The target was an RNA-binding S4 domain-containing protein from Alphaproteobacteria.

Target sequence: MKPGKTRADVALVDRGLVESRAKAQALLMAGQVFSKEARITKAGQMIGDDQPLRCAASPIHGFPGVG

Starting antibody Fv, numbered sequentially along each chain: VH: EVQLVESGGGLVQPGGSLRLSCAASGFDISDYDIHWVRQAPGKGLEWVASIDGQTGDTSYADSVKGRFTISADTSKNTAYLQMNSLRAEDTAVYYCAREDYKYIGLFYYFIEYWGQGTLVTVSS VL: DIQMTQSPSSLSASVGDRVTITCRASQSISDFLAWYQQKPGKAPKLLIYSASNLLSGVPSRFSGSRSGTDFTLTISSLQPEDFATYYCQQDYSLPFTFGQGTKVEIK

Structure prediction before any mutation:
Amino acid sequence: MKPGKTRADVALVDRGLVESRAKAQALLMAGQVFSKEARITKAGQMIGDDQPLRCAASPIHGFPGVG
Amino acid sequence: EVQLVESGGGLVQPGGSLRLSCAASGFDISDYDIHWVRQAPGKGLEWVASIDGQTGDTSYADSVKGRFTISADTSKNTAYLQMNSLRAEDTAVYYCAREDYKYIGLFYYFIEYWGQGTLVTVSS
Amino acid sequence: DIQMTQSPSSLSASVGDRVTITCRASQSISDFLAWYQQKPGKAPKLLIYSASNLLSGVPSRFSGSRSGTDFTLTISSLQPEDFATYYCQQDYSLPFTFGQGTKVEIK
């Protein structure tokens, strides 16, 4: 079986990292998705079957002026 | 207005090489995915290769892996398809196309803009 | 690779007829299916993306639907300019793959 490539938002759902495409796209736009050290921000970016994906921790520290 | 113009097609012997160009206007190729799709005479459509304009990541159909190379030159706003070790079955009209997107609660992706095509004939 | 099986391969119809073309995917592709129209000597023209979304400027007589892995393009009342070859294409995963096409001809 040759590895294919799947859109990032779909890959997150298919791998069980996120419950829905809507949530996957929100995390991608928020900059919370990585492949190793590379940030993945485009929902339609093609992700190889063997390419690792992870979701980072909460972005609370990204909101200046709000506790 | 968005336009894509292919060039570089022609007659070539088996084992030969050609480089196709896809000159883009009305948009910056570094912002979009560009695809090459071919159509053999009287036959259907076959996806050949793509390049992610933002990341430079490339992908190829199995039928062309190791023989074809897609690339982009952002200073010329042009994508290329370098075709080596050409075979008779590579004979086709080659189209370049831009993958577009639309946000309607979610991002949707689709290929809307196509060039006119350039004919490659591989024959002894 | 995801196989797209399109049927029929050709059909003959009259102006005003309702025309239905189907595509079946070899695995789940969600709604990631596009429909194209192509006339001789021209590039394909996108009609429908995401199974059912009509592209702006495409006449409303064109519609798309999905039931599982079965997808349908319908032309509610065929017009003279609709005689062409139609292709489905999955854009769920690379490699993108197309159906073999359906030629719609004048009866």

All structures and binding effects described here came from computation rather than measurement.

With heavy-chain Phe107 to Ile in place, the binder was predicted to outperform the starting design. This CDR-H3 residue kept its backbone hydrogen bonds to target Arg21 and Gln25 and its packing against Gln25, but left Met29. Nearby, heavy-chain Tyr109 gained hydrogen bonds to target Asp9 and the Ala43 backbone, suggesting that the smaller side chain let the loop settle more favorably. This design became the baseline.

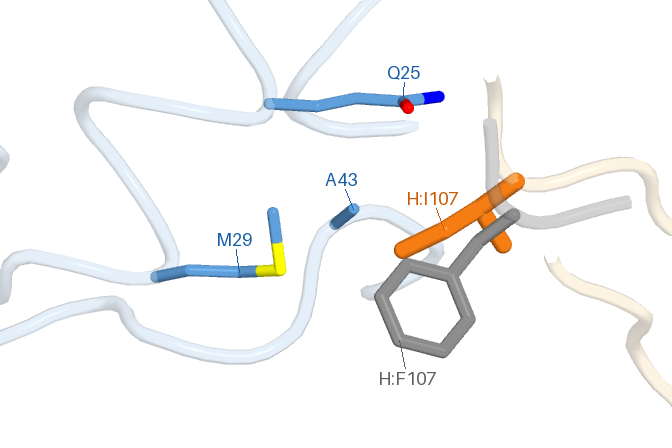
Heavy-chain Phe107 (old side chain, gray) to Ile (new, orange), with target Gln25, Met29 and Ala43 in blue. Here and below, any dashes link polar atoms that lie close in one sampled model; a bond that most other predictions lack is treated as absent in the text.

Incorporating heavy-chain Tyr101 to Glu and Leu106 to Ile with light-chain Ser30 to Tyr boosted predicted affinity. Where the CDR-L1 serine had lacked a stable partner, tyrosine lay against target Val10 and Asp14 and hydrogen-bonded to the latter. Heavy-chain Ile106 rested on target Ala22 as leucine had, and heavy-chain Glu101 only grazed target Lys42. The tyrosine offered the clearest new chemistry, although its contribution was not isolated. All three mutations were carried forward.

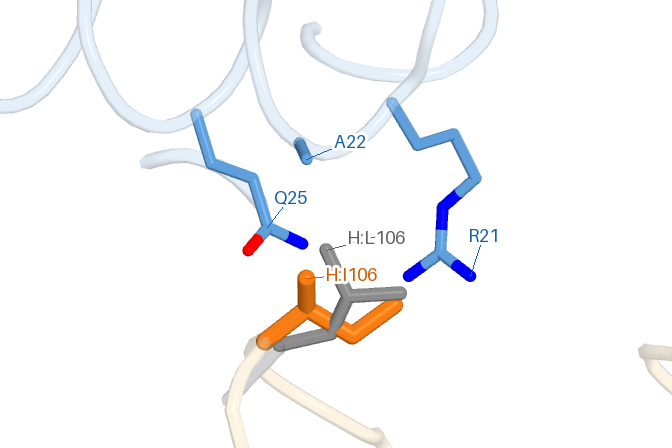
Heavy-chain Leu106 to Ile, with target Arg21, Ala22 and Gln25.

For heavy-chain Asp57 to Tyr, Glu99 to Lys and Ile107 to Val, the computed result was a large setback. The two acids had formed salt bridges with target Lys5 and Arg7, respectively, and the isoleucine had lain against target Gln25. The variant could not be placed reliably, so its contacts were unknown. Repulsion between the new lysine and target Arg7 was one plausible cause. The baseline stood.

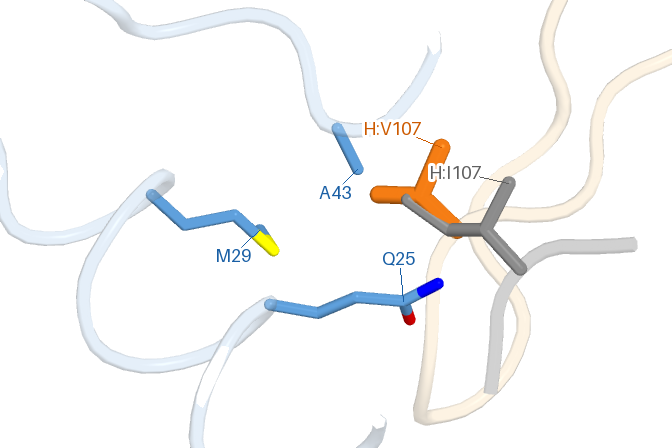
Heavy-chain Ile107 to Val, with target Gln25, Met29 and Ala43.

The heavy-chain Tyr103 to Phe variant, modelled against the target, showed essentially no change in affinity. Neither ring made lasting contact from this CDR-H3 position, so the hydroxyl probably had little to contribute. The mutation was not kept.

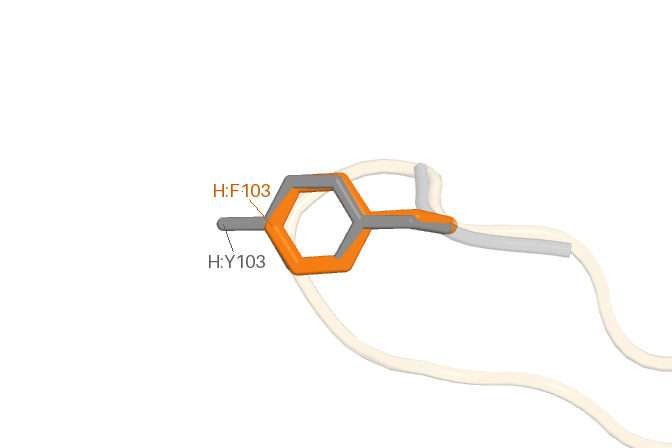
Heavy-chain Tyr103 to Phe, with no target residue near enough to draw.

With heavy-chain Tyr109 to Leu and light-chain Tyr92 to Gly and Leu94 to Glu in place, the binder was predicted to fall far below the baseline. Heavy-chain Leu109 still touched target Arg7 but lacked tyrosine's hydrogen bonds to Asp9 and the Ala43 and Gly44 backbone. In CDR-L3, Gly92 traded contacts with target Thr6, Val10 and Asp14 for a backbone bond to Arg7, while light-chain Glu94 preserved leucine's contacts. Salt bridges to target Lys5 and Arg7 also disappeared, though one formed to Arg21. Stripping away both tyrosines may have cost too much, and the design was dropped.

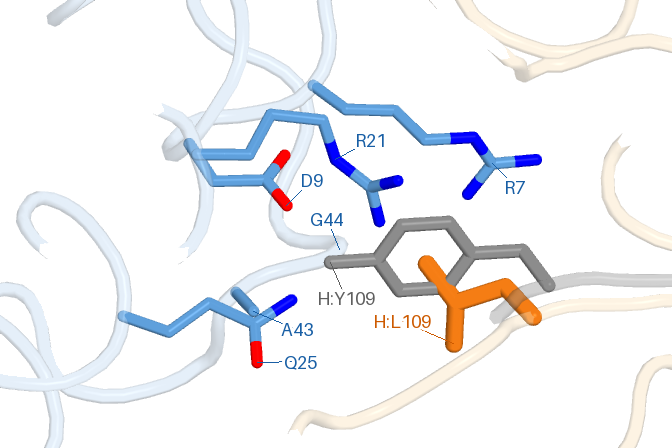
Heavy-chain Tyr109 to Leu, with target residues including Arg7, Asp9, Ala43 and Gly44.

Incorporating heavy-chain Thr55 to Val with light-chain Phe32 to Leu, Tyr92 to Gln and Leu94 to Tyr raised predicted affinity. Light-chain Gln92 gave up target Thr6 and Asp14 but stayed on Val10 and paired backbone to backbone with Arg7. Light-chain Tyr94 kept its predecessor's hold on target Lys5 and Met46, and light-chain Leu32 retained target Arg21 while releasing Val10. Heavy-chain position 55 still only brushed target Gln45.

Elsewhere, light-chain Asp31 gained a salt bridge to target Arg21 and light-chain Ser93 a hydrogen bond to target Thr6. The salt bridges from heavy-chain Asp57 and light-chain Asp91 were lost, as was the bond from heavy-chain Ile107 to target Arg21. A better fit of CDR-L3 along the target's Lys5 to Arg7 strand may have outweighed these losses. All four mutations entered the baseline.

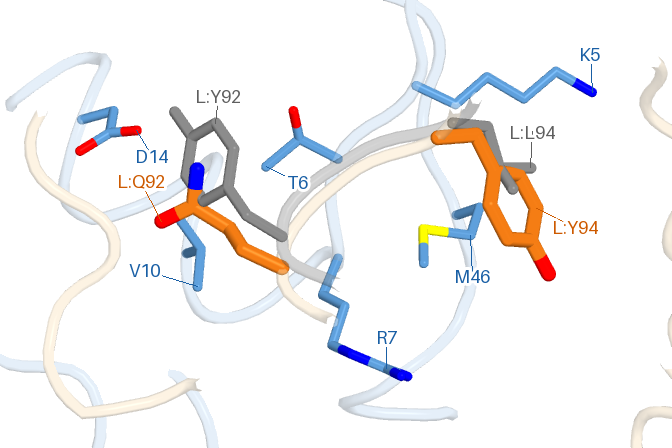
Light-chain Tyr92 to Gln and Leu94 to Tyr, with target Lys5, Thr6, Arg7, Val10, Asp14 and Met46.

For heavy-chain Asp33 to Glu and Glu99 to Tyr with light-chain Ser93 to Gly and Tyr94 to Asp, the prediction was a severe setback. Heavy-chain position 99 lost its salt bridge to target Arg7, and the lengthened acid at 33 took up that arginine, abandoning target Lys42. Light-chain Gly93 lost the hydrogen bond to target Thr6, although light-chain Asp94 remained on target Lys5 and Met46. Redirecting one acid apparently could not make up the losses, and the baseline was retained.

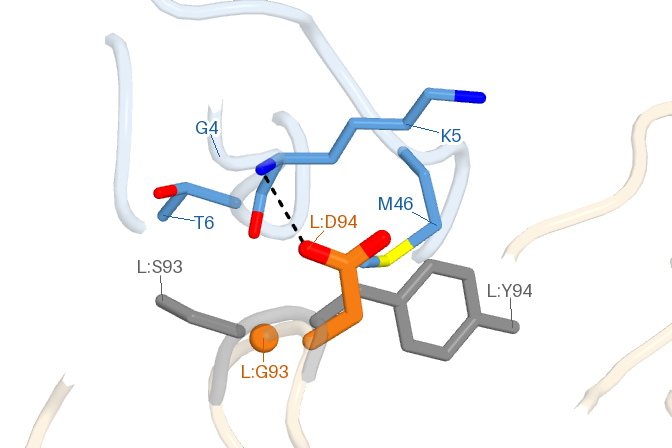
Light-chain Tyr94 to Asp and Ser93 to Gly, with target Gly4, Lys5, Thr6 and Met46.

The variant combining heavy-chain Ser59 to Ile with light-chain Tyr30 to Phe and Ser93 to Gly showed a large loss in modelled affinity. Each mutation removed a hydroxyl and a hydrogen bond, to target Lys5, Asp14 and Thr6, respectively. Heavy-chain Thr58 also lost its backbone bond to target Lys5. Much of the packing survived, suggesting that nonpolar contact alone was insufficient here. None of these mutations was kept.

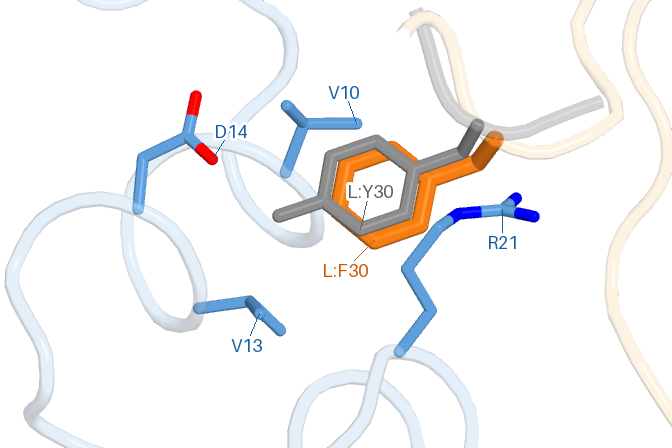
Light-chain Tyr30 to Phe, with target Val10, Val13, Asp14 and Arg21.

With heavy-chain Ile106 to Trp in place, the binder was predicted to roughly match the baseline. The indole reached beyond target Ala22 to Arg21 and Gln25, and neighboring loop residues picked up target Met29. Meanwhile, the hydrogen bond to the target's Gly44 backbone passed from heavy-chain Tyr109 to Glu101. The contacts did not explain why broader packing brought no benefit, and isoleucine stayed.

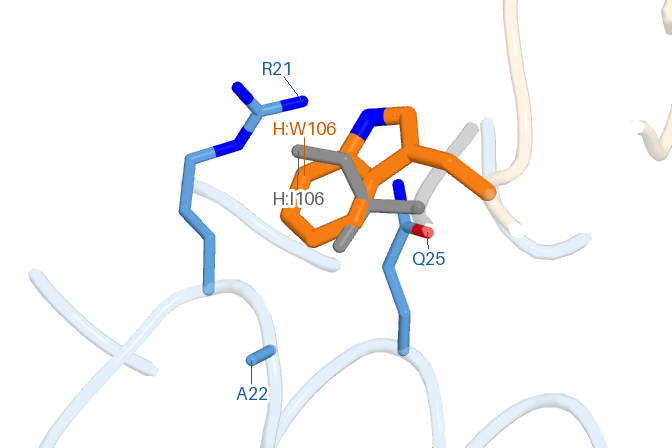
Heavy-chain Ile106 to Trp, with target Arg21, Ala22 and Gln25.

Incorporating heavy-chain Glu99 to Val with light-chain Leu32 to Phe and Tyr94 to Ile sharply reduced predicted affinity. Target Arg7 lost both its salt bridge to the glutamate and its backbone hydrogen bond with light-chain Asp91. The restored phenylalanine added packing on target Arg7 and Val10, and the isoleucine maintained contact with target Lys5 and Met46. Covering the arginine seemed a poor substitute for pairing its charge. The design was set aside.

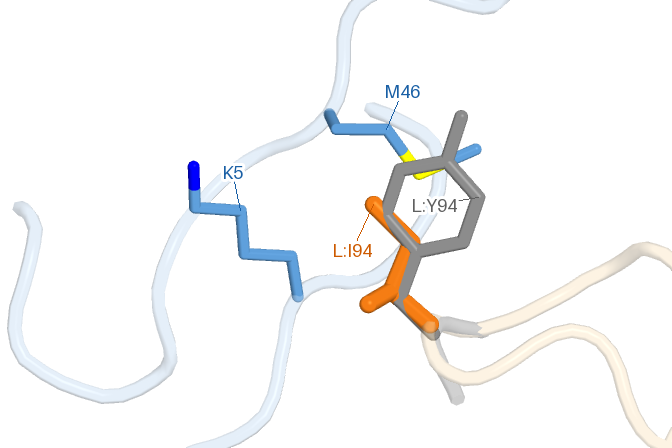
Light-chain Tyr94 to Ile, with target Lys5 and Met46.

For heavy-chain Glu99 to Gln and Ile107 to Phe with light-chain Tyr94 to Arg, the computed outcome was a major setback. Glutamine, similar in size to glutamate but uncharged, did not hold target Arg7. The phenylalanine moved its packing from target Gln25 to Met29. Light-chain Arg94 kept tyrosine's contacts but brought a possibly unfavorable positive charge beside target Lys5, which lost contact with heavy-chain Ser59. The baseline was unchanged.

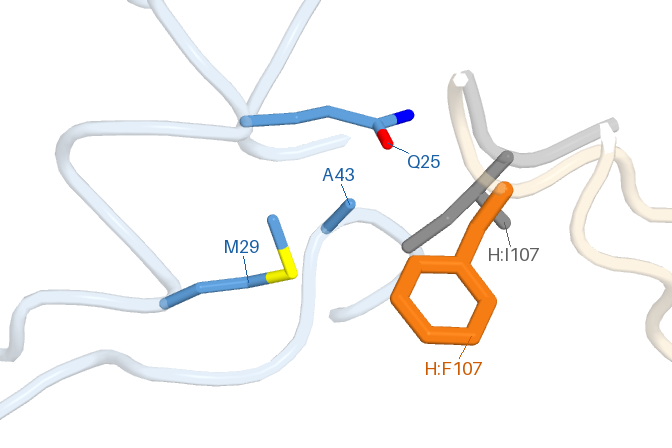
Heavy-chain Ile107 to Phe, with target Gln25, Met29 and Ala43.

The variant carrying heavy-chain Glu99 to Thr, Tyr103 to Asp and Tyr109 to Lys with light-chain Ser93 to Thr showed a loss in computed affinity. Heavy-chain Thr99 let go of target Arg7, the aspartate lost a glancing contact with target Met29, and the lysine retained only target Gly44. Light-chain Thr93 preserved the bond to target Thr6. The binder shifted, and its new contacts apparently did not offset the losses, which included the salt bridges from heavy-chain Asp33 and Asp52 to target Lys42. The design was dropped.

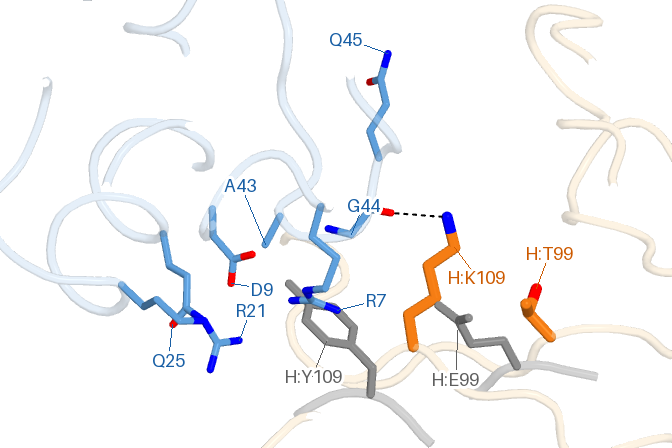
Heavy-chain Tyr109 to Lys and Glu99 to Thr, with target residues including Arg7, Asp9 and Gly44.

With heavy-chain Asp57 to Asn and Ser59 to Thr and light-chain Pro95 to Gly in place, the binder was predicted to underperform the baseline by a wide margin. Heavy-chain position 57 remained peripheral, while Thr59 touched target Lys5 without serine's hydrogen bond. Light-chain position 95 made no stable contact either way, yet its neighbors lost the bond to target Thr6 and packing on Met46. Replacing rigid proline with glycine may have loosened CDR-L3. The baseline held.

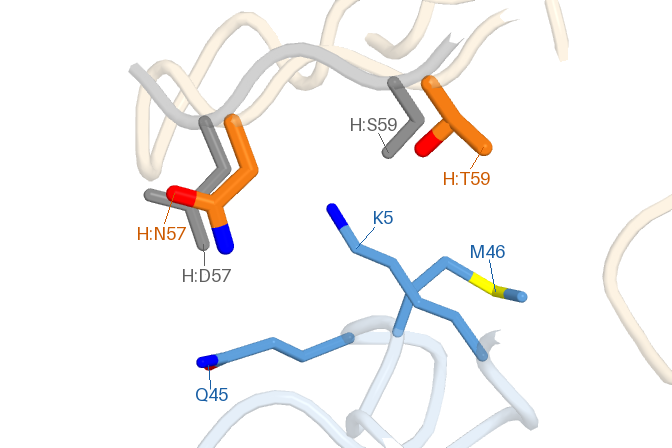
Heavy-chain Ser59 to Thr and Asp57 to Asn, with target Lys5, Gln45 and Met46.

Incorporating heavy-chain Ile106 to Leu and Tyr109 to Lys with light-chain Tyr30 to Arg greatly lowered expected affinity. The leucine spread onto target Arg21 and Gln25, but the lysine exchanged tyrosine's hydrogen-bond network for a backbone bond to target Arg7 and sat near target Lys42, where repulsion was likely. Light-chain Arg30 formed a salt bridge with target Asp14 while giving up Val13 and Arg21. These mutations were discarded.

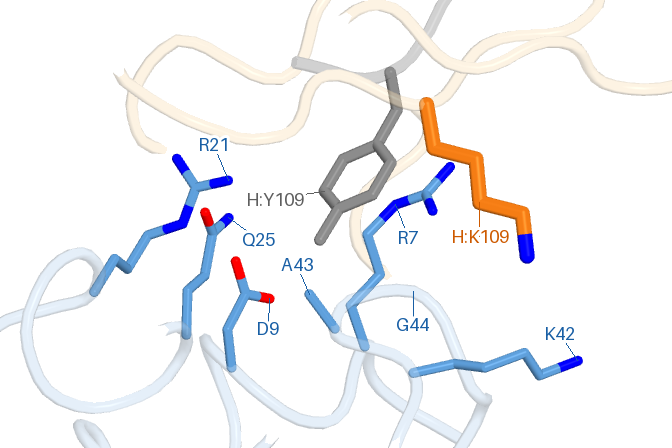
Heavy-chain Tyr109 to Lys, with target residues including Arg7, Asp9, Lys42 and Gly44.

The light-chain Asp31 to Asn variant, modelled against the target, showed about the same affinity. A hydrogen bond replaced the salt bridge to target Arg21, suggesting that a neutral polar partner sufficed for this arginine. Aspartate was retained.

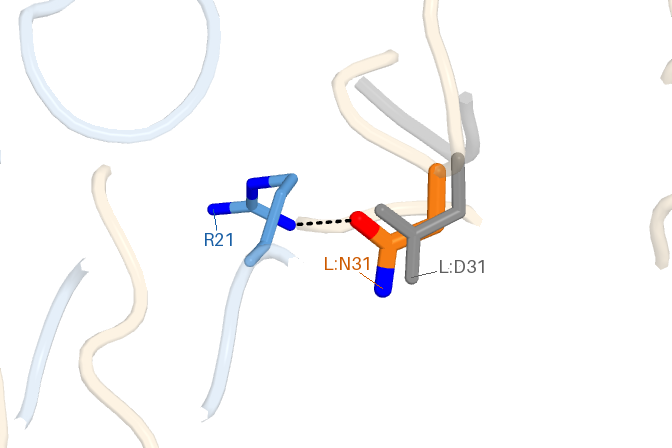
Light-chain Asp31 to Asn, with target Arg21.

For heavy-chain Tyr103 to Phe, Gly105 to Leu, Ile106 to Lys and Tyr109 to Lys, the prediction was a setback. The first three new residues found no stable partner, forfeiting isoleucine's packing on target Ala22, and the last held only target Gly44. The binder moved and lost its salt bridges to target Lys42, perhaps because the more positive loop suited this basic surface poorly. The baseline stayed.

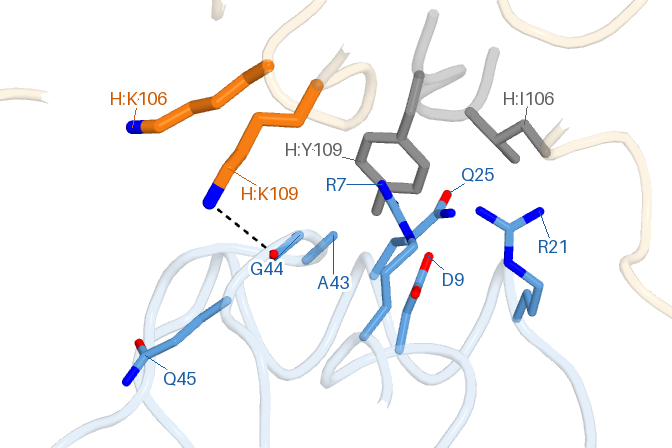
Heavy-chain Tyr109 to Lys and Ile106 to Lys, with target residues including Arg7, Asp9, Gln25 and Gly44.

The best design overall was the sixth, predicted to bind far better than the start. It carried heavy-chain Thr55 to Val, Tyr101 to Glu, Leu106 to Ile and Phe107 to Ile, with light-chain Ser30 to Tyr, Phe32 to Leu, Tyr92 to Gln and Leu94 to Tyr.

Final sequence: VH: EVQLVESGGGLVQPGGSLRLSCAASGFDISDYDIHWVRQAPGKGLEWVASIDGQVGDTSYADSVKGRFTISADTSKNTAYLQMNSLRAEDTAVYYCAREDEKYIGIIYYFIEYWGQGTLVTVSS VL: DIQMTQSPSSLSASVGDRVTITCRASQSIYDLLAWYQQKPGKAPKLLIYSASNLLSGVPSRFSGSRSGTDFTLTISSLQPEDFATYYCQQDQSYPFTFGQGTKVEIK

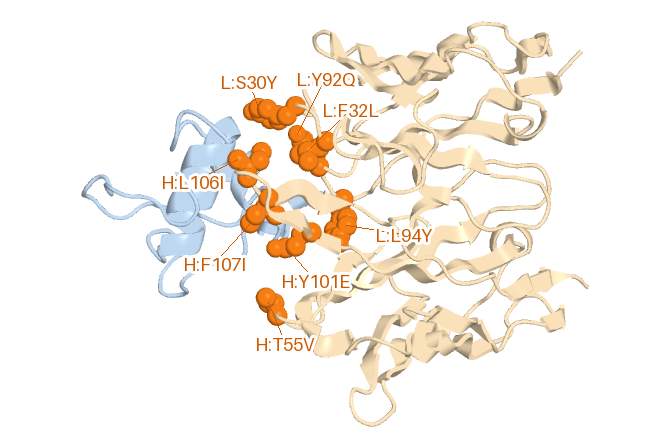
The final complex, with the target pale blue, the binder pale orange and the mutated side chains as orange spheres.

On the heavy chain, the predictions favored acids facing the target's basic residues: Glu99 for target Arg7, and Asp33 and Asp52 for target Lys42. They also favored Tyr109 bonding to target Asp9 and the Ala43 and Gly44 backbone, a small hydroxyl-bearing Ser59 at target Lys5, and isoleucine over phenylalanine at 107, the only gain traced to a single mutation. On the light chain, they favored Tyr30 against the target helix bearing Val10 and Asp14, and a CDR-L3 aligned with the target strand, with a hydroxyl at 93 and Tyr94 and Phe96 covering target Met46.

Extra bulk at heavy-chain 106 and loss of charge at light-chain 31 were tolerated without predicted gain. The changes to avoid, each seen only in combination with others, were replacing heavy-chain Glu99 or Tyr109, adding positive charge near the basic patch, removing hydrogen-bonding hydroxyls, and exchanging light-chain Pro95 for glycine.